# Fitting an antibody Fv to a charged site on a type IV pilin

This site on the type IV pilin of Halorubrum sp. Atlit-26R poses a problem of mixed charge. An acidic loop lies beside arginines and a few hydrophobic side chains, so a binder has to replace the water around groups of both signs without crowding like charges together. All structures and binding outcomes here are predicted, not measured.

Target sequence: MDTLKSSASSSNLTRRLGLGDQLGDTAPQATFTIDDNSTDTINITKTGGQSIDGDDLALSVDGERVNESIGGGPWQTGERRQISSDSEFAGGEAVVRIIHDPSGNAIFERTWDFS

Starting Fv: VH: EVKLVESGGGLVKPGGSLKLSCAASGFTLSDYLMSWIRQTPEKRLEWVATITIGRGITYYPDSVKGRFTISKDNARNTLYLQMSSLRSGDTALYYCTRTNGDLGYVDVWGQGTTVTVSS VL: DVLMTQTPLSLPVSLGDQASISCRSSQSLVDKNGNNFLEWYLQKPGQSPKLLIYKASKRASGVPDRFSGSGSGTDFTLKISRVEAEDLGVYYCFQNLKRPGTFGSGTKLEIK

In silico complex, binder last:
Amino acid sequence: MDTLKSSASSSNLTRRLGLGDQLGDTAPQATFTIDDNSTDTINITKTGGQSIDGDDLALSVDGERVNESIGGGPWQTGERRQISSDSEFAGGEAVVRIIHDPSGNAIFERTWDFS
Amino acid sequence: EVKLVESGGGLVKPGGSLKLSCAASGFTLSDYLMSWIRQTPEKRLEWVATITIGRGITYYPDSVKGRFTISKDNARNTLYLQMSSLRSGDTALYYCTRTNGDLGYVDVWGQGTTVTVSS
Amino acid sequence: DVLMTQTPLSLPVSLGDQASISCRSSQSLVDKNGNNFLEWYLQKPGQSPKLLIYKASKRASGVPDRFSGSGSGTDFTLKISRVEAEDLGVYYCFQNLKRPGTFGSGTKLEIK
Repeated sequence: MDTLKSSASSSNLTRRLGLGDQLGDTAPQATFTIDDNSTDTINITKTGGQSIDGDDLALSVDGERVNESIGGGPWQTGERRQISSDSEFAGGEAVVRIIHDPSGNAIFERTWDFS
Repeated sequence: EVKLVESGGGLVKPGGSLKLSCAASGFTLSDYLMSWIRQTPEKRLEWVATITIGRGITYYPDSVKGRFTISKDNARNTLYLQMSSLRSGDTALYYCTRTNGDLGYVDVWGQGTTVTVSS
Repeated sequence: DVLMTQTPLSLPVSLGDQASISCRSSQSLVDKNGNNFLEWYLQKPGQSPKLLIYKASKRASGVPDRFSGSGSGTDFTLKISRVEAEDLGVYYCFQNLKRPGTFGSGTKLEIK
């Protein structure tokens, strides 16, 4: 069981930050883990929850969208996706989000230290 | 409840400097992407600065890059715009804004503070 | 930069009329999933701009249903089915899909 600061679930983060007025009513529920990154890619594994169409998802870093979509069609539990940014990641600790465009909600947020 | 209030505008000569402030209330400034948008006397709206959450990465259009600096003070919940080497083309009403940078729209605007650059 | 062209620049109307405002972008604002990243803002006299429409067609909270947005790609339209006095002001389209975000030149909706 993770503490609130060490690994926040999408539902906890949405509630704590006040994102989305629907609080997951129209957003799918899913869990993810960040595996590693390169200068302009990040690898993320979906670890649980509903299948989500990757074409409905976007990556956000430090509150700024960094791609048009994650892509790849339906994202199943256990699948790892390499997600590209339109620009290089700056080094250091950043806030990484997965945005579900149809609902307008962040469904995942985690601090990640880019190398 | 959510509110942005700009201050620090005024009359300044070309080549001069001015620092604008924006007090945020009803939300934590460090949780949001913040921007400055200006409205010229011709009523054109122009984006002039953005600062991200977390690392505080800053962005500027070429028209102000090197002359304007956006910054924030999280303890005071306040956003700033330091302007230098001001030109007559910088005359505008300057808005502090909160942007949903994930979806690309501006959801909160202040009332603005006027900067006039005139000899 | 993405150039946003609005027409007309001035739109005189009588109260109760239908109004139609056009916005054209120099680059496509649709992503590969069909989402159009185009907003409409209204600036009433003496006020700051406020969001009316996002994603080309979705009304922001509290916006009356007489406002509707349509279009895709590079051509977008805002329609007001029955103009009320509260609708007068300057309308701006805006894109922030391509950095930097850019506004249209504005359309002033005013009484004939």

HC and LC denote the binder's heavy and light chains, each numbered sequentially. The baseline is the best design so far.

## Step 1: HC I53→V

HC I53, in CDR-H2, makes a backbone hydrogen bond with target D62 and rests against target D62, G63 and V95. The replacement leaves the Fv a weaker predicted binder and is dropped. The variant cannot be placed reliably, so it is only a guess that the missing methyl group helps seat this loop.

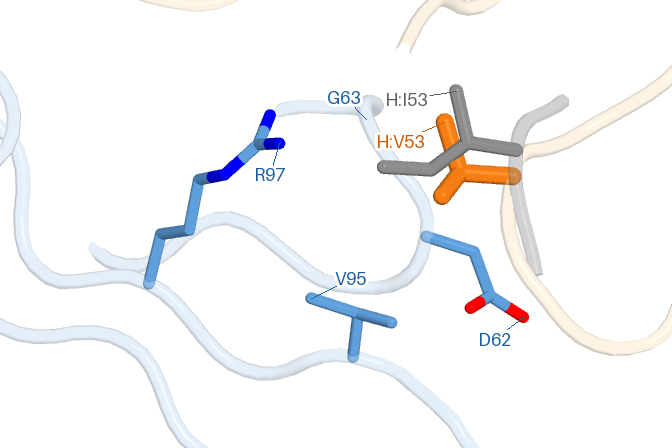
HC I53→V near target D62, G63 and V95, with the old side chain gray, the new one orange and target residues blue. Only one of the repeated predictions is pictured each time, with dashes for its possible hydrogen bonds; only those that persist from model to model count as bonds in the text.

## Step 2: HC T52→H

HC T52, also in CDR-H2, lies against target D62. Computationally, the histidine variant binds less favorably than the baseline, so threonine stays. No dependable pose emerges, though a bulky ring may be hard to fit here.

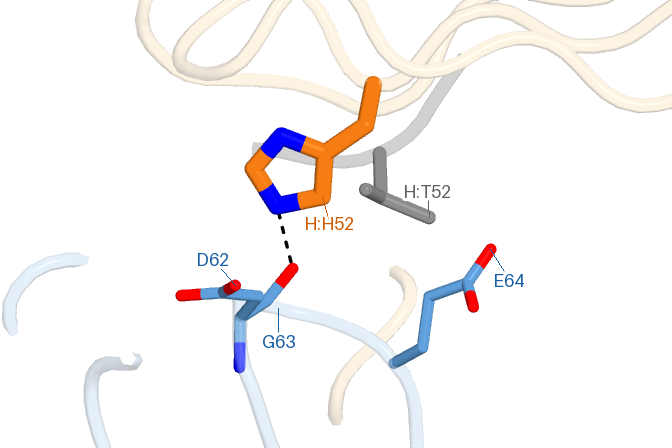
HC T52→H beside target D62, G63 and E64.

## Step 3: HC L103→I

HC L103, in CDR-H3, contacts target G104. The variant's predicted interaction gains a great deal of strength, making it the new baseline.

Isoleucine keeps that contact and adds a backbone hydrogen bond to target R65. The pose shifts: HC Y105 meets target R65, and LC N33 and N35 hydrogen-bond to target S69, while some contacts with target D62, E68 and A90 go. Branching nearer the backbone may favor a loop shape that seats both chains better.

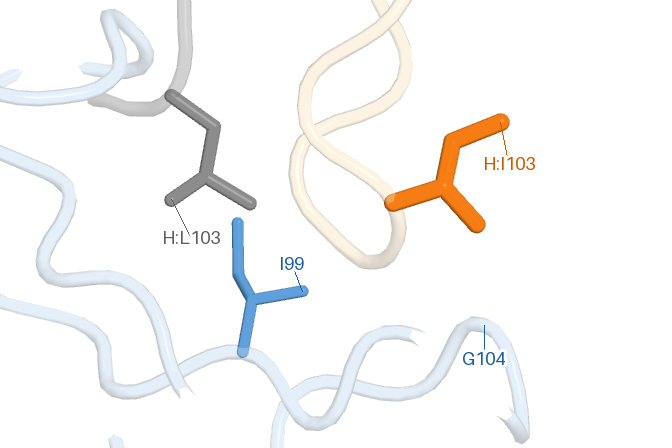
HC L103→I near target I99 and G104, with the old binder overlaid on the new pose.

## Step 4: HC I53→G

This replacement removes the side chain that lies against target D62, G63 and V95. It leaves a much weaker binder in the prediction and is dropped. Glycine only grazes target D62. In the shifted pose, HC T52 and G54 gain hydrogen bonds to that aspartate, while HC Y59 loses its bond to target E64. Lost packing and a floppier backbone probably outweigh the gains.

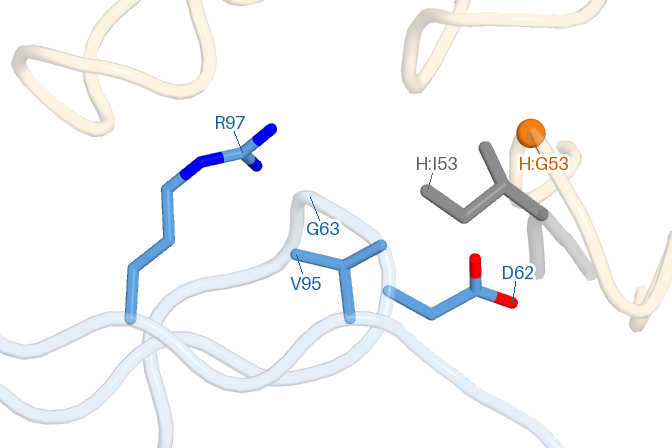
HC I53→G with target D62, G63, V95 and R97.

## Step 5: HC Y59→W

HC Y59, in CDR-H2, leans on target E64 and hydrogen-bonds to it. Computationally, the tryptophan variant binds more favorably than the baseline and takes its place. The new ring makes only light contact with target E64, and the hydrogen bond is gone, so the contacts do not explain the gain.

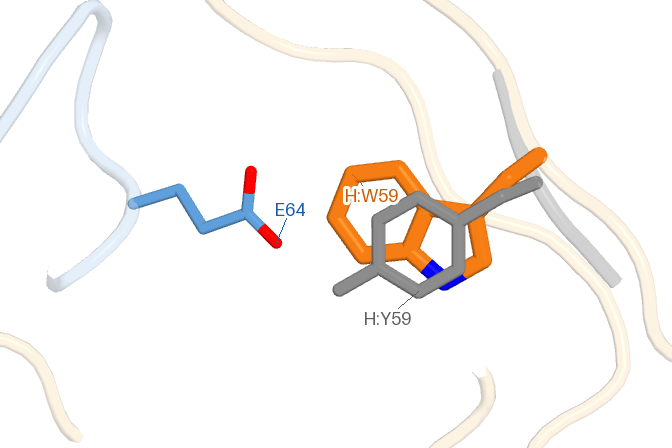
HC Y59→W beside target E64.

## Step 6: HC W59→Y + I103→L + Y105→A

Two reversions accompany a truncation in CDR-H3. HC W59 brushes target E64, HC I103 contacts target R65 and G104, and HC Y105 lies against target R65. The modelled interaction loses much of its strength, and the baseline stands. There is no trustworthy pose to inspect. Undoing two helpful replacements could be enough, so the alanine's own effect is unknown.

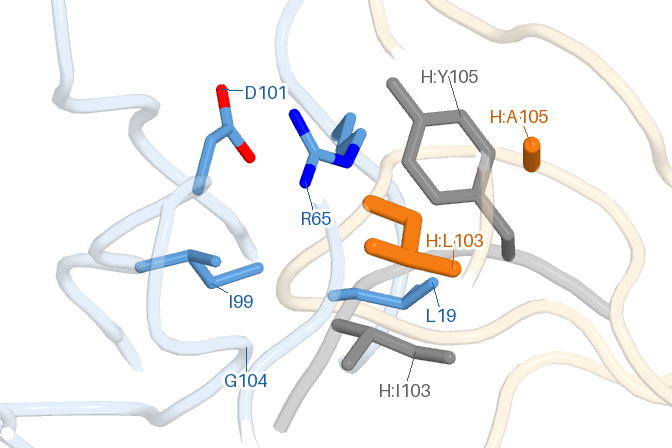
HC I103→L + Y105→A overlaid on the earlier pose, near target L19, R65, I99 and G104.

## Step 7: HC G101→D

HC G101, in CDR-H3, only skims target R97, I99 and A106. Aspartate leaves the Fv a far weaker predicted binder and is not kept.

The new contacts nevertheless look attractive: a salt bridge to target R97, hydrogen bonds to target S60 and R65, and packing against target S60, G63 and I99. However, HC D102 also pairs with target R97 and loses its backbone bond to target A106. Adjacent carboxylates may be competing for one arginine while both pay to shed water.

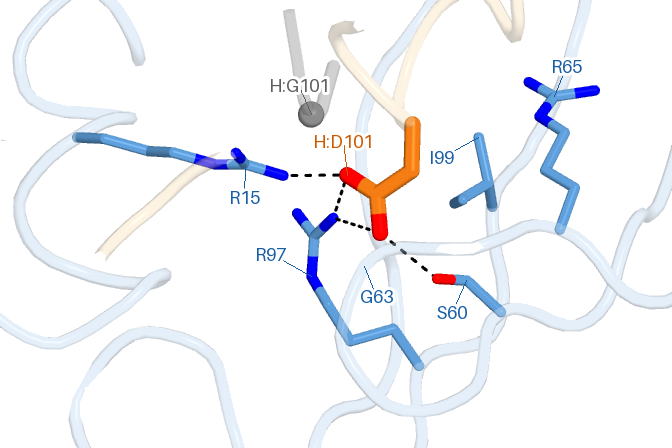
HC G101→D near target S60, R65, R97 and I99, with the old binder overlaid on the new pose.

## Step 8: HC I53→A + G101→D + D102→F

HC I53 contacts target D62, G63 and V95, and HC G101 skims target R97, I99 and A106. HC D102 makes backbone hydrogen bonds with target N105 and A106. Computationally, this variant binds more favorably than the baseline, and all three replacements carry forward.

HC D101 makes the same contacts as in step 7, but its neighbor is now a phenylalanine lying against target R16, R97, N105 and A106. HC A53 keeps the backbone bond to target D62, and HC T52 and G54 add bonds to that residue as the pose shifts. HC I103 and Y105 lose contacts. Trading the second carboxylate for a ring plausibly lets the salt bridge pay off, although this step cannot apportion credit.

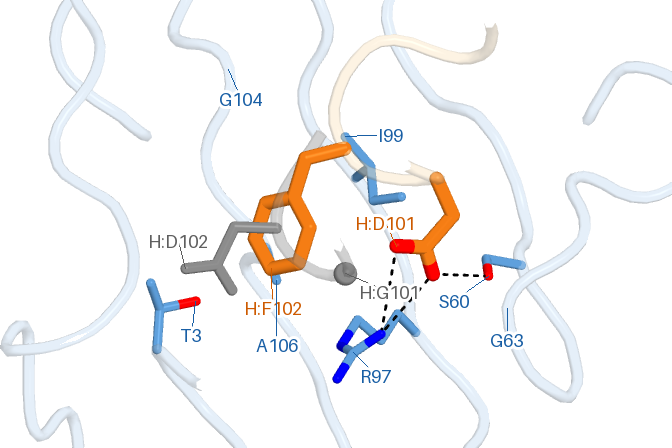
HC G101→D + D102→F among target S60, R97, I99 and A106.

## Step 9: LC R99→G

LC R99, in CDR-L3, forms a salt bridge with target E64. The predicted interaction loses considerable strength against the baseline, so arginine stays. No reliable complex is obtained. The likely cost is leaving that glutamate without its charge partner, perhaps with a looser loop as well.

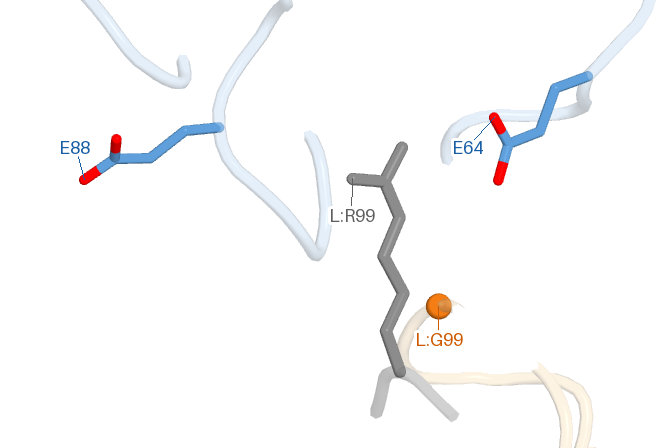
LC R99→G near target E64 and E88.

## Step 10: HC F102→G

HC F102 rests against target R16, R97, N105 and A106, and its backbone bonds to target R65. Glycine leaves a weaker binder in the model and is dropped. The backbone bond survives, but the ring's packing goes, and the shifted pose costs CDR-H2 contacts with target D62. This suggests that the ring contributes more than just the absence of a charge.

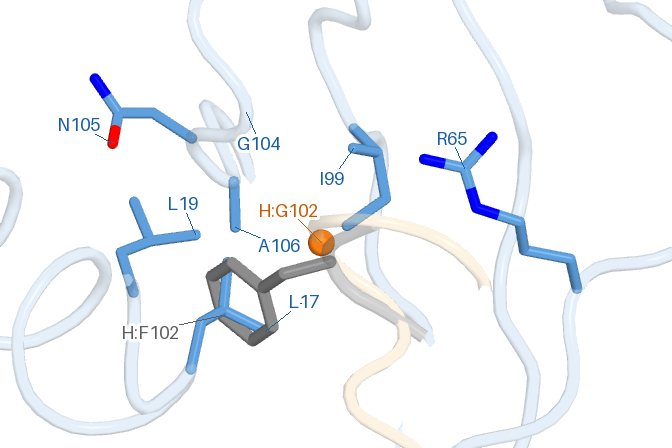
HC F102→G near target R65, I99, N105 and A106.

## Step 11: HC T52→R + HC G54→Y + LC D31→N

HC T52 and G54 hydrogen-bond to target D62, while LC D31, in CDR-L1, bonds to target S69. Computationally, the variant binds far less favorably than the baseline and is set aside.

HC R52 forms a salt bridge with target E64 and HC Y54 bonds to target R97, but LC N31 only brushes target E68 and D86. The pose moves, and HC A53 and R55 lose contacts with target D62. Added bulk may disrupt the fit around that aspartate, though the LC replacement could share the blame.

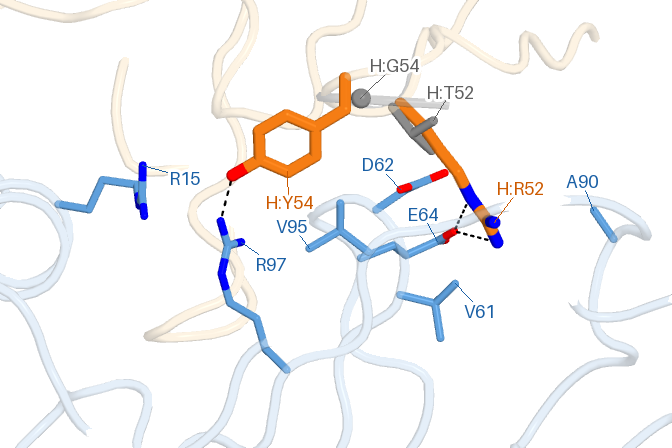
HC T52→R + G54→Y near target D62, E64, V95 and R97, with the old binder overlaid on the new pose.

## Step 12: HC S30→N + D101→G + I103→M

HC S30, in CDR-H1, has no consistent target contact. HC D101 engages target S60, R97 and their surroundings, and HC I103 now only grazes target R65. The computed interaction weakens greatly, so the baseline holds.

HC N30 still finds no steady partner, and HC M103 makes a backbone bond to target R65. Glycine gives up the aspartate's network, and in the shifted pose LC K55 sits near the like charge of target R65. Losing the carboxylate is the likeliest cause, but it is not isolated.

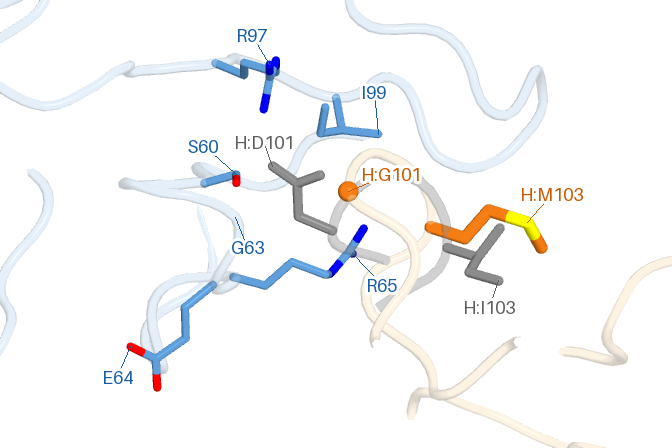
HC D101→G + I103→M near target S60, R65, R97 and I99.

## Step 13: LC L97→H

LC L97, in CDR-L3, touches target N67 and bonds to it through its own backbone. Histidine leaves the Fv about as good a predicted binder, and leucine is retained. The backbone bond persists, while packing gives way to a hydrogen bond with the backbone of target N67, apparently an even trade.

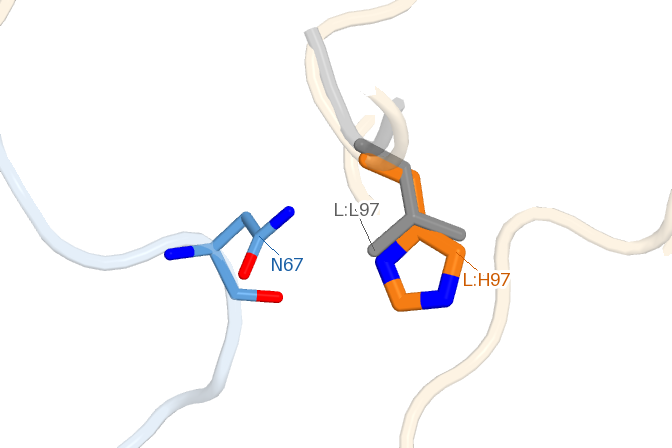
LC L97→H beside target N67.

## Step 14: HC I103→D

HC I103 makes only glancing contact with target R65. Computationally, the aspartate variant binds less favorably than the baseline and is dropped. It brushes target L19 and R65 without forming a salt bridge. LC K55 approaches target R65, and LC contacts with target N67, S69 and I70 are lost. A charge with no target partner here may unsettle the neighboring LC loops.

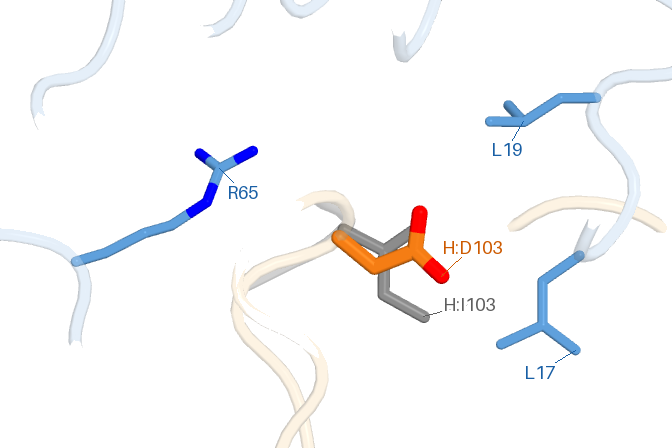
HC I103→D near target L17, L19 and R65.

## Step 15: HC L33→I + A53→D + I103→R

HC L33, in CDR-H1, lies against target E64, HC A53 holds target D62, and HC I103 grazes target R65. The predicted interaction loses a great deal of strength, and the baseline stays. With no credible pose, the explanation is tentative: both new charges would sit near like charges on the target.

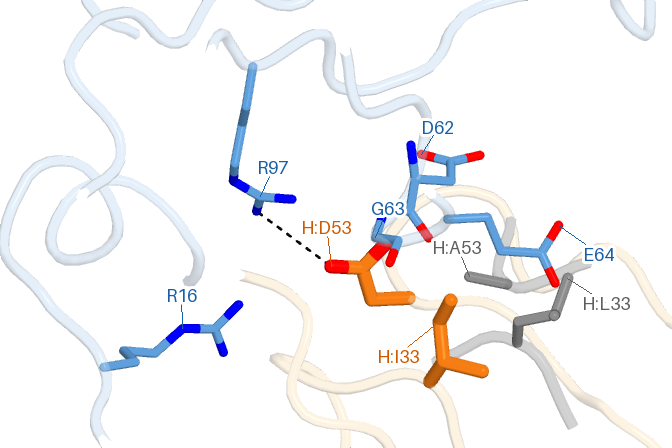
HC L33→I + A53→D near target D62, G63, E64 and R97.

## The resulting design and what the target wants

The best design comes from step 8 and is predicted to bind far better than the starting Fv. It carries HC I53→A + Y59→W + G101→D + D102→F + L103→I, and its interface is modelled with confidence.

Final Fv: VH: EVKLVESGGGLVKPGGSLKLSCAASGFTLSDYLMSWIRQTPEKRLEWVATITAGRGITWYPDSVKGRFTISKDNARNTLYLQMSSLRSGDTALYYCTRTNDFIGYVDVWGQGTTVTVSS VL: DVLMTQTPLSLPVSLGDQASISCRSSQSLVDKNGNNFLEWYLQKPGQSPKLLIYKASKRASGVPDRFSGSGSGTDFTLKISRVEAEDLGVYYCFQNLKRPGTFGSGTKLEIK

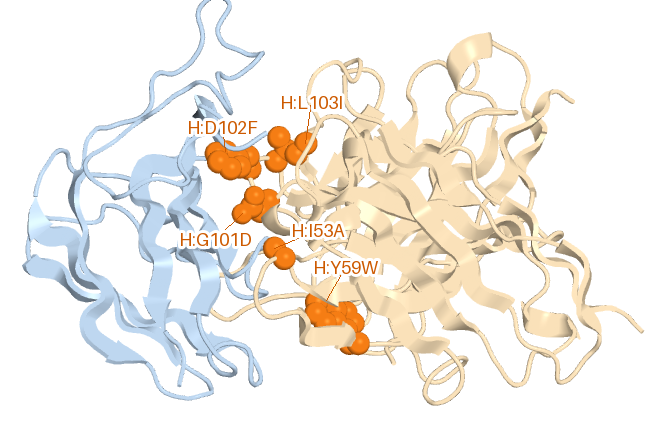
The final complex, with the target pale blue, the binder pale orange and side chains that differ from the start as orange spheres.

In CDR-H3, the predictions favor an aspartate at HC 101, facing target S60 and R97, with an aromatic ring beside it at HC 102. Isoleucine is preferred at HC 103, even though it ends up making little direct contact.

Around target D62, they favor a compact CDR-H2: HC T52, A53 and G54 supply hydrogen bonds, and HC R55 supplies the countercharge. The alanine is supported only together with the CDR-H3 replacements. Target E64 is best served by arginine at LC 99, with HC L33 and W59 alongside. Polar LC D31, N33 and N35 hold target S69, while LC 97 accepts leucine or histidine.

The predictions argue against adjacent acids at HC 101 and 102, an acid at HC 103, bulky residues at HC 52, and glycine at HC 53, HC 102 or LC 99. A new salt bridge on this surface appears to help only when the neighboring residues accommodate it.